The binding site on this target, a YbaB/EbfC DNA-binding family protein from Actinomycetes, posed a problem of mixed chemistry. Leucine and isoleucine side chains lay among charged arginines and glutamates, so a nanobody had to cover greasy surface while accommodating the polar groups beside it. All structures and binding effects described here were computed, and none was measured.

Target: MQTLLDRYEQATQRLPIAVTSPGGWVTVRRSETGEVSVTLRRHTLARITERELAAELRHALNDAYRTYRDECRKLRRAIFGPDYDEIHTRSGEWAPDISR

Starting nanobody: QVQLVESGGGLVQAGASLRLSCAASGSLSGVVIEVMGWYRQAPGKQRELVAAILDSPDSTNYADSVKGRFTISRDRAKNMVYLQMNSLKPEDTAVYYCNFYLRVGAKSQTSWGQGTQVTVSS

The two are predicted to dock like this:
């Protein structure tokens, strides 16, 4: 039998993302199978410097991690409610004061 | 664009039952509905989750305050979600909102209804 938490974890394993760097040169995707890919805009290596490409890649990778984490949090809140994160994340993370 | 419309609210006395319905309309082509839920908001309070249902197989979650009294269910063919509310109490008085958490490709979206008022008098 699957718990509701197991159902959430399985859903996050299949959660797709796609982000593109600020300059439009680099796109990072996560597929529904969890495969991560990085693609460059056509002719990127001829059109921007190595330093510019490195910055674009770093931004896209950082955005991809943040987007995935945010999407997981949204899904978790949809399943368990907004109070779940406040109660359960305090056992393993810093939790903001939201007592009102 | 998915639009949700709630119905079934009203004024009842404590101990009574009501059944809320939520109808989804608009384009569902390419849409994956991840979670369907009911929230409520009483005057002066924050909106809270009442019940949620996940698809395939159906799995449900309930707020502690409604367990054993409320039942969430759905009709896959009609894209309908229901909340059966039994043994209603004055503290259940609130505007009830239907919510779909859905995904189109790599983008998540949340769709909300306009709400339906439930008032439980003592």
């Amino acid at each position: 039998m699957q718990t509701l938490l197991d159902r959430y974890e399985q859903a996050t394993q299949r959660l797709p993302i796609a982000v593109t760097s600020p300059g439009g040169w680099v796109t990072v995707r996560r597929s529904e199978t969890g495969e991560v890919s990085v693609t460059l805009r056509r002719h990127t290596l001829a059109r921007i410097t190595e330093r510019e490409l490195a910055a674009e890649l770093r931004h896209a990778l950082n955005d991809a991690y943040r987007t995935y984490r945010d999407e997981c949090r949204k899904l978790r809140r949809a399943i368990f409610g907004p109070d779940y994160d406040e109660i359960h994340t305090r056992s393993g993370e810093w939790a903001p004061d939201i007592s009102r | 664009q998915v639009q949700l419309v709630e119905s079934g609210g009203g004024l009842v006395q404590a101990g009574a039952s009501l059944r809320l319905s939520c109808a989804a309309s608009g384009s569902l082509s390419g849409v994956v509905i991840e979670v369907m839920g009911w929230y409520r908001q009483a005057p002066g309070k924050q909106r809270e989750l009442v019940a949620a249902i996940l698809d395939s197989p159906d799995s449900t979650n309930y707020a502690d305050s409604v367990k054993g009294r409320f039942t969430i269910s759905r009709d896959r063919a009609k894209n309908m979600v229901y909340l059966q509310m039994n043994s209603l109490k004055p503290e259940d008085t609130a505007v009830y909102y239907c919510n779909f958490y859905l995904r189109v490709g790599a983008k998540s979206q949340t769709s909300w209804g306009q709400g339906t008022q439930v008032t439980v008098s003592s």

Residues are numbered sequentially along each chain, without an antibody numbering scheme.

## Round 1: N61R, S108D

The nanobody's Asn61, in CDR2, touched target Leu4 and hydrogen-bonded to the Ile79 backbone, while Ser108, in CDR3, hydrogen-bonded to target Glu71. Replacing both brought a large predicted loss, with no reliable binding pose. Arginine may have been too long for the backbone contact, and aspartate would have faced a like charge at Glu71.

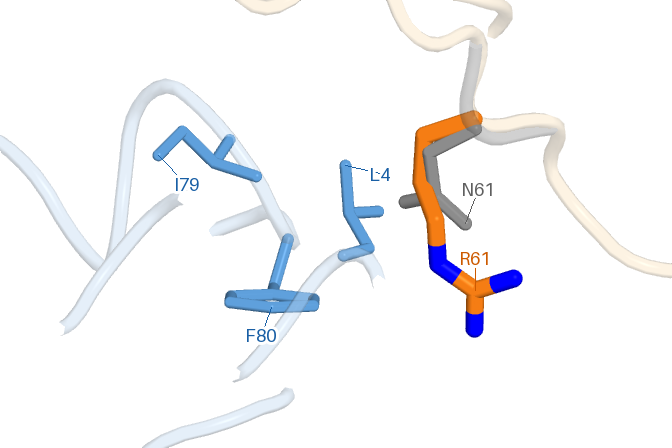
N61R overlaid on the earlier pose near target Leu4, Ile79 and Phe80, with the old side chain gray, the new one orange and target residues blue. These views use one predicted model apiece and draw its polar contacts as dashes; a bond that most other predictions lack is treated as absent in the text.

## Round 2: S59P, A106G, K107R

Ser59 in CDR2 hydrogen-bonded to target Arg7. In CDR3, Ala106 lay against target Pro16 and Ile17, and Lys107 had no steady partner. The result was a predicted loss. Pro59 met target Thr3 and Leu4 but lacked the hydroxyl for Arg7, and Gly106 only grazed Pro16. Either change could have been costly.

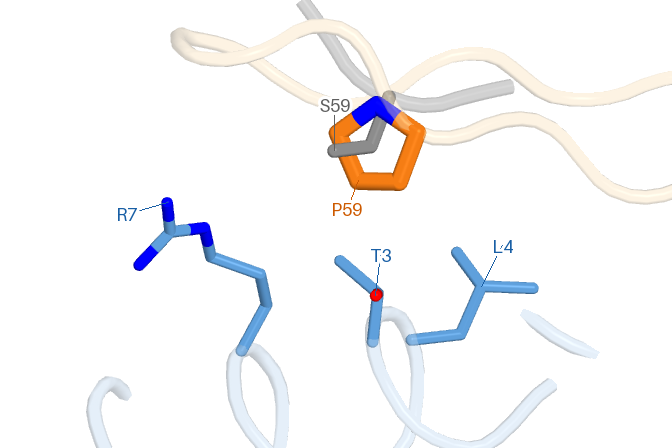
S59P beside target Thr3, Leu4 and Arg7.

## Round 3: S59D, G105V, S108G

These replacements removed the serine hydroxyls that bonded to target Arg7 and Glu71, and enlarged CDR3's Gly105, which skimmed target Pro16. A predicted loss followed. Asp59 formed a salt bridge with Arg7, and Gly108 reached Glu71 through its backbone. However, the nanobody's Ala106 left target Pro16 and Ile17, suggesting that a disturbed CDR3 outweighed the new charge pair.

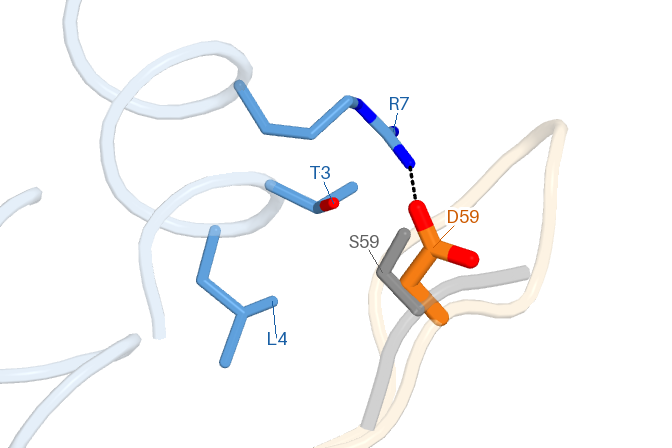
S59D with target Thr3, Leu4 and Arg7.

## Round 4: D55N, Y101D

Asp55 in CDR2 only brushed target Arg7. Tyr101 in CDR3 hydrogen-bonded to target Glu71 and rested on Lys74, Leu75 and Ala78. The predicted loss was large, and no dependable pose emerged. The likelier cause was Y101D, which removed a broad ring from the helix and put a negative charge near Glu71.

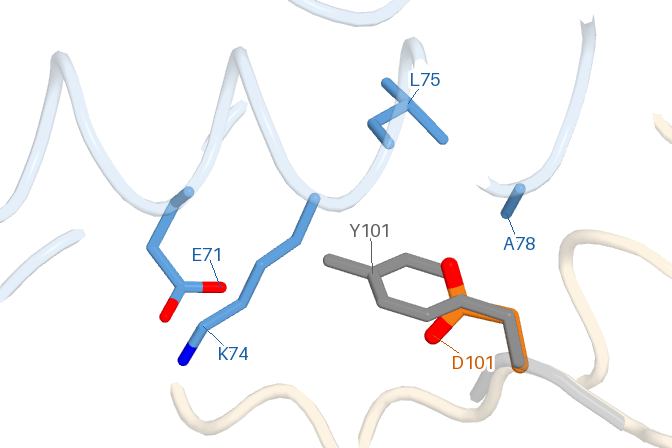
Y101D overlaid on the earlier pose by target Glu71, Lys74, Leu75 and Ala78.

## Round 5: R103Y, A106V, K107R

In CDR3, Arg103 touched target Pro16 and formed a salt bridge with Glu32, Ala106 contacted target Pro16 and Ile17, and Lys107 had no lasting contact. The trio gave a predicted gain and became the running best. Tyr103 gave up the salt bridge but covered Leu15 and Pro16, Val106 extended its reach to Ala18, and Arg107 stayed free. Fuller coverage of this nonpolar stretch probably helped, though no replacement was tested alone.

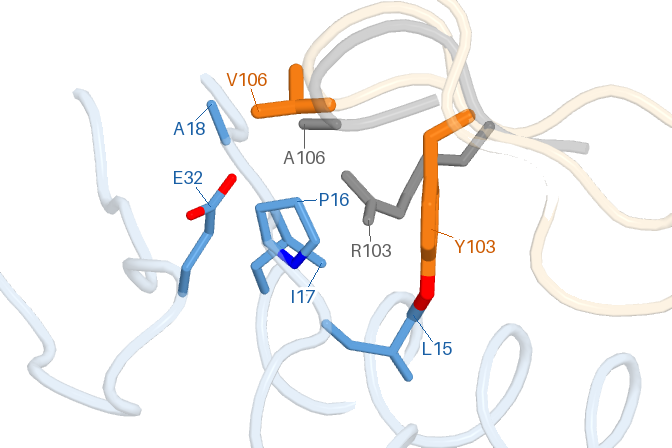
A106V and R103Y with target Leu15, Pro16, Ile17, Ala18 and Glu32.

## Round 6: L54F, L102R

Leu54 in CDR2 nestled among target Leu4, Arg7 and Ile79, whereas Leu102 in CDR3 made no steady target contact. This pair produced a large predicted loss and no trustworthy pose. The ring may have fitted poorly, or Arg102 may have unsettled CDR3.

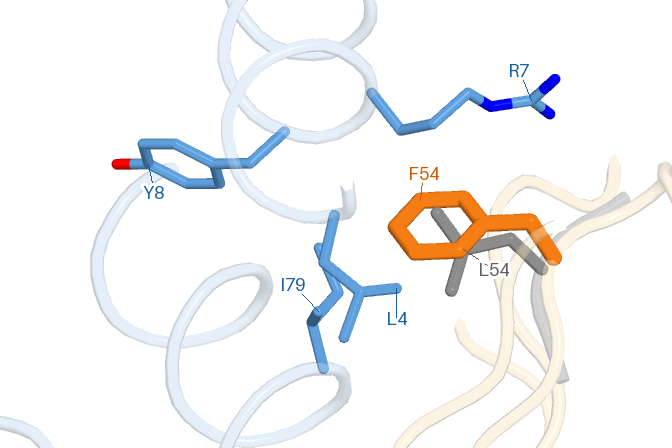
L54F among target Leu4, Arg7, Tyr8 and Ile79.

## Round 7: L54Y, Y103R, G105T

The nanobody's Leu54 sat against target Leu4, Arg7 and Ile79, Tyr103 covered Leu15 and Pro16, and Gly105 grazed Pro16. Changing all three led to a large predicted loss, without a settled pose. Altering two nonpolar contacts at once may have left too little to anchor the nanobody.

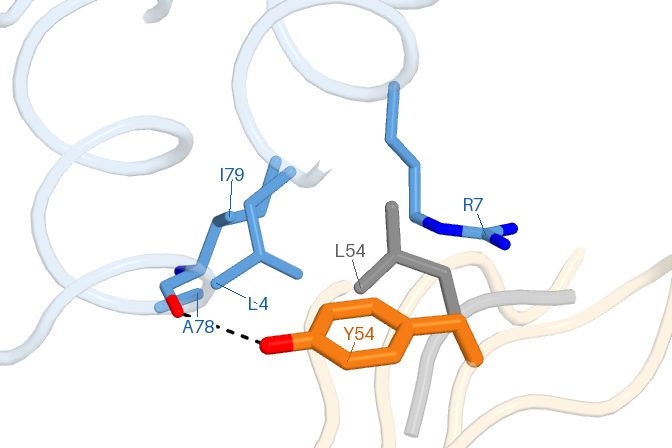
L54Y near target Leu4, Arg7, Ala78 and Ile79.

## Round 8: S59V, G105R

The nanobody's Ser59 supplied a hydrogen bond to target Arg7, and Gly105 lay at the edge of Pro16. A large loss was predicted. Val59 touched target Thr3, Leu4 and Arg7, while Arg105 still hardly met Pro16. Nonpolar contact may have been a poor substitute for the hydrogen bond.

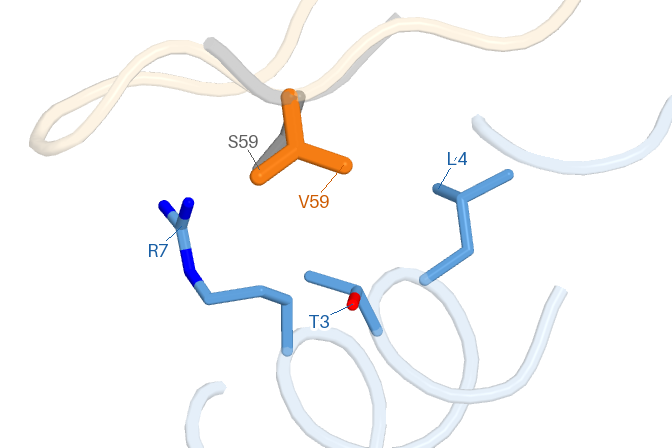
S59V against target Thr3, Leu4 and Arg7.

## Round 9: V32T, L54F, S59V

Val32 in CDR1 had no steady partner, Leu54 contacted target Leu4, Arg7 and Ile79, and Ser59 bonded to Arg7. Together the replacements gave a predicted loss. Phe54 kept leucine's partners and added target Tyr8, so a ring could fit there, and the nanobody's Glu34 paired with Arg7. Val59 again lacked the hydrogen bond, which the added contacts apparently did not offset.

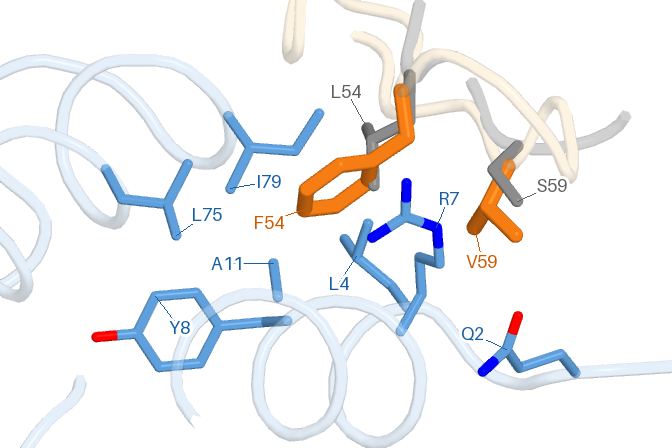
L54F and S59V with target Gln2, Leu4, Arg7, Tyr8, Ala11, Leu75 and Ile79.

## Round 10: S59V, G105R, Q109E

This round changed Ser59, bonded to target Arg7, and Gly105, just touching Pro16, along with CDR3's Gln109, which had no regular partner. It ended in a large predicted loss. Val59 leaned on target Leu4 and Arg7, and neither Arg105 nor Glu109 added contact. The missing hydroxyl remained a plausible cause.

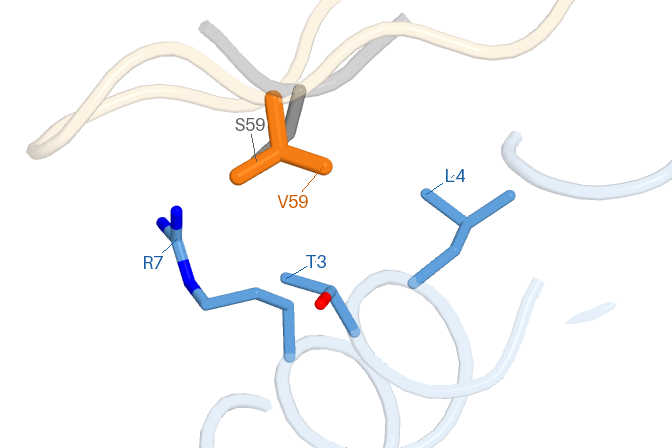
S59V next to target Thr3, Leu4 and Arg7.

## Round 11: V35I, A52I, D55S

Val35 in CDR1 touched target Ala78 and Ile79, Ala52 in CDR2 touched Ile79, and Asp55 had a backbone hydrogen bond to Arg7 in the running best. The outcome was a large predicted loss. Ser55 kept that bond and both isoleucines reached Ile79, but the pose shifted and framework Leu49 left target Phe80 and Gly81. The extra bulk probably pushed apart a close fit.

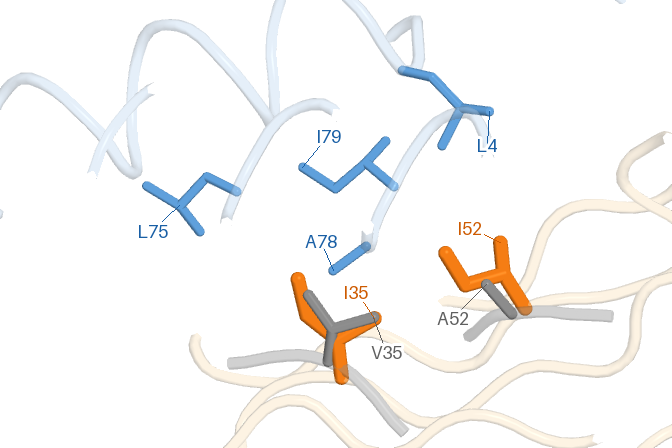
V35I and A52I with target Leu4, Leu75, Ala78 and Ile79.

## Round 12: S59G, N61E, S108A

All three original side chains made hydrogen bonds to the target: Ser59 to Arg7, Asn61 to the Ile79 backbone and Ser108 to Glu71. Their replacement caused a large predicted loss and left the pose uncertain. Glycine and alanine lack hydroxyls, and glutamate cannot donate a hydrogen bond as asparagine does, so all three links were probably compromised.

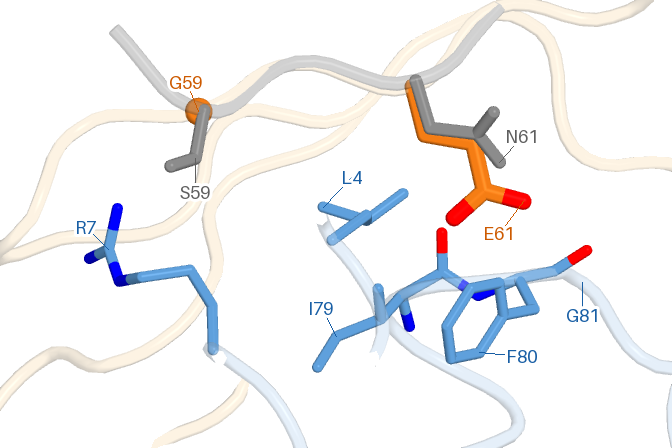
N61E and S59G overlaid on the earlier pose near target Leu4, Arg7, Ile79, Phe80 and Gly81.

## Round 13: L54Q, T60H, S108G

Leu54 lay between target Leu4, Arg7 and Ile79, CDR2's Thr60 brushed Leu4, and Ser108 bonded to Glu71. Here the predicted loss was large, with no credible pose. A polar glutamine may have suited leucine's greasy surroundings badly, although the other replacements could have contributed.

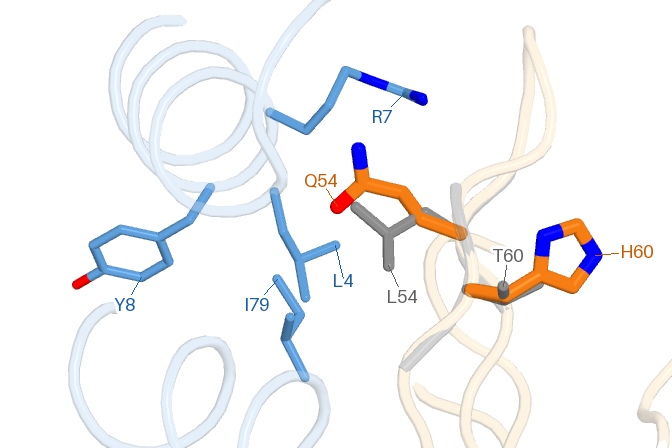
L54Q and T60H overlaid on the earlier pose by target Leu4, Arg7, Tyr8 and Ile79.

## Round 14: D55H, S59F, Y103G

The nanobody's Asp55 backbone and Ser59 both bonded to target Arg7, and Tyr103 covered Leu15 and Pro16. A large predicted loss resulted. His55 preserved the backbone bond, but Phe59 merely rested on Leu4 and Arg7. Gly103 made no steady contact, and the nanobody's Val106 came away too, suggesting that the tyrosine had supported the loop.

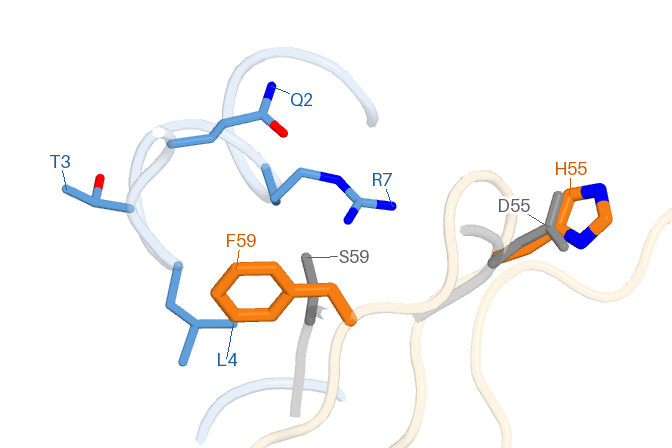
S59F and D55H with target Gln2, Thr3, Leu4 and Arg7.

## Round 15: E34Y, G105R

Glu34 in CDR1 formed a salt bridge with target Arg14, while Gly105 skimmed Pro16. The pair delivered a predicted gain and became the running best. Tyr34 had no steady partner, and Arg105 only grazed Pro16, so their own contacts did not explain it. Elsewhere, the nanobody's Val32 reached target Pro16 and Ile33 reached Ala11. Tyr101 regained target Ala78 but lost its bond to Glu71, and Leu54 left Leu4. CDR1 may have settled into a better position.

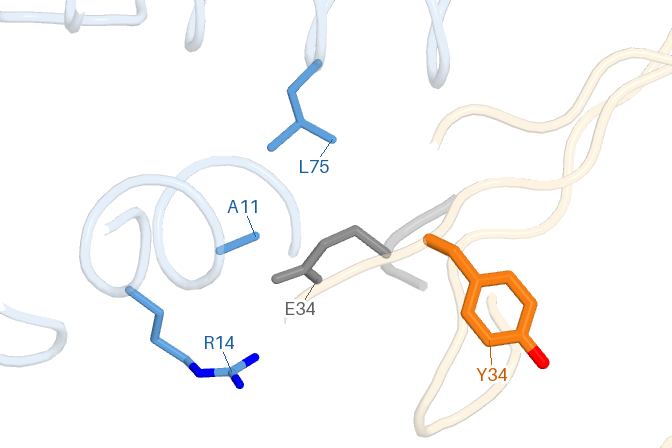
E34Y near target Ala11, Arg14 and Leu75.

## Round 16: Y103V, V106L

The nanobody's Tyr103 now touched target Leu15, Pro16 and Glu71 and hydrogen-bonded to the Pro16 backbone. Val106 spanned target Pro16, Ile17 and Ala18. Replacing them incurred a large predicted loss. Val103 kept Leu15 and Pro16 but lost the other interactions, and Leu106 hardly reached Ile17 and Ala18. Shape evidently mattered as well as hydrophobicity.

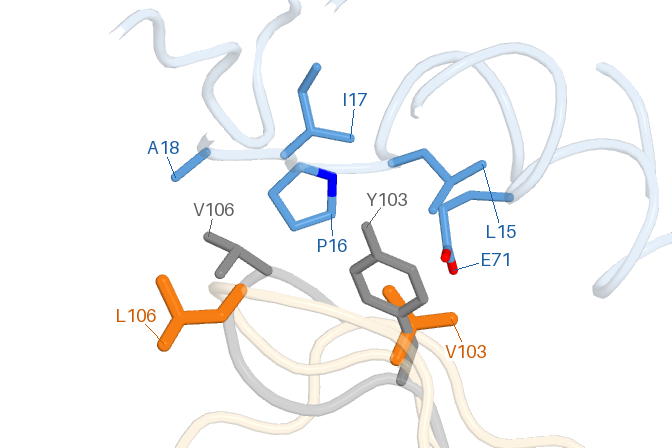
Y103V and V106L with target Leu15, Pro16, Ile17, Ala18 and Glu71.

## The final design and what the target favored

The best design overall came from round 15 and carried E34Y, R103Y, G105R, A106V and K107R. It showed a large predicted gain over the start, with a confidently modelled interface.

Final nanobody: QVQLVESGGGLVQAGASLRLSCAASGSLSGVVIYVMGWYRQAPGKQRELVAAILDSPDSTNYADSVKGRFTISRDRAKNMVYLQMNSLKPEDTAVYYCNFYLYVRVRSQTSWGQGTQVTVSS

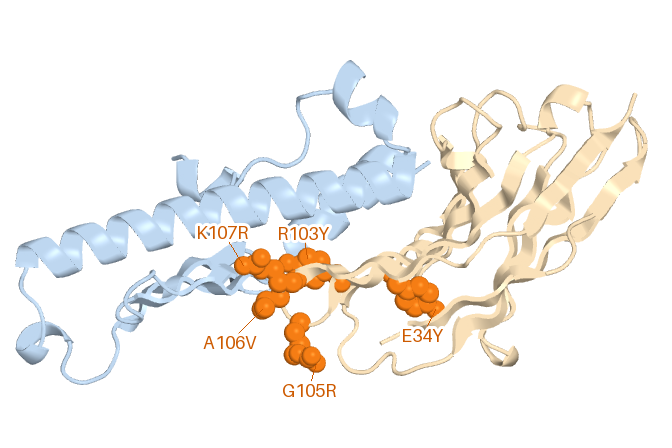
The final complex, with the target pale blue, the nanobody pale orange and side chains that differ from the start as orange spheres.

The predictions favored well-fitted nonpolar contacts, although edits always came in groups, so individual preferences remained inferences. In CDR3, Tyr103 and Val106 covered the target from Leu15 to Ala18, and Tyr101 lay along Lys74, Leu75 and Ala78. CDR1's Val32 and Ile33 added contacts around target Ala11, Leu15 and Pro16. Around target Ile79, the favored nanobody residues were compact Val35, small Ala52 and aliphatic Leu54, with Leu49 on neighboring Phe80 and Gly81.

Small, neutral hydrogen-bonding side chains suited the polar positions: Ser59 for target Arg7, Asn61 for the Ile79 backbone and Ser108 for Glu71. Salt bridges to target Glu32 and Arg14 appeared dispensable. The predictions argued against replacing those three polar residues, adding bulk around Ile79, placing acids near Glu71 or removing the rings at nanobody positions 101 and 103.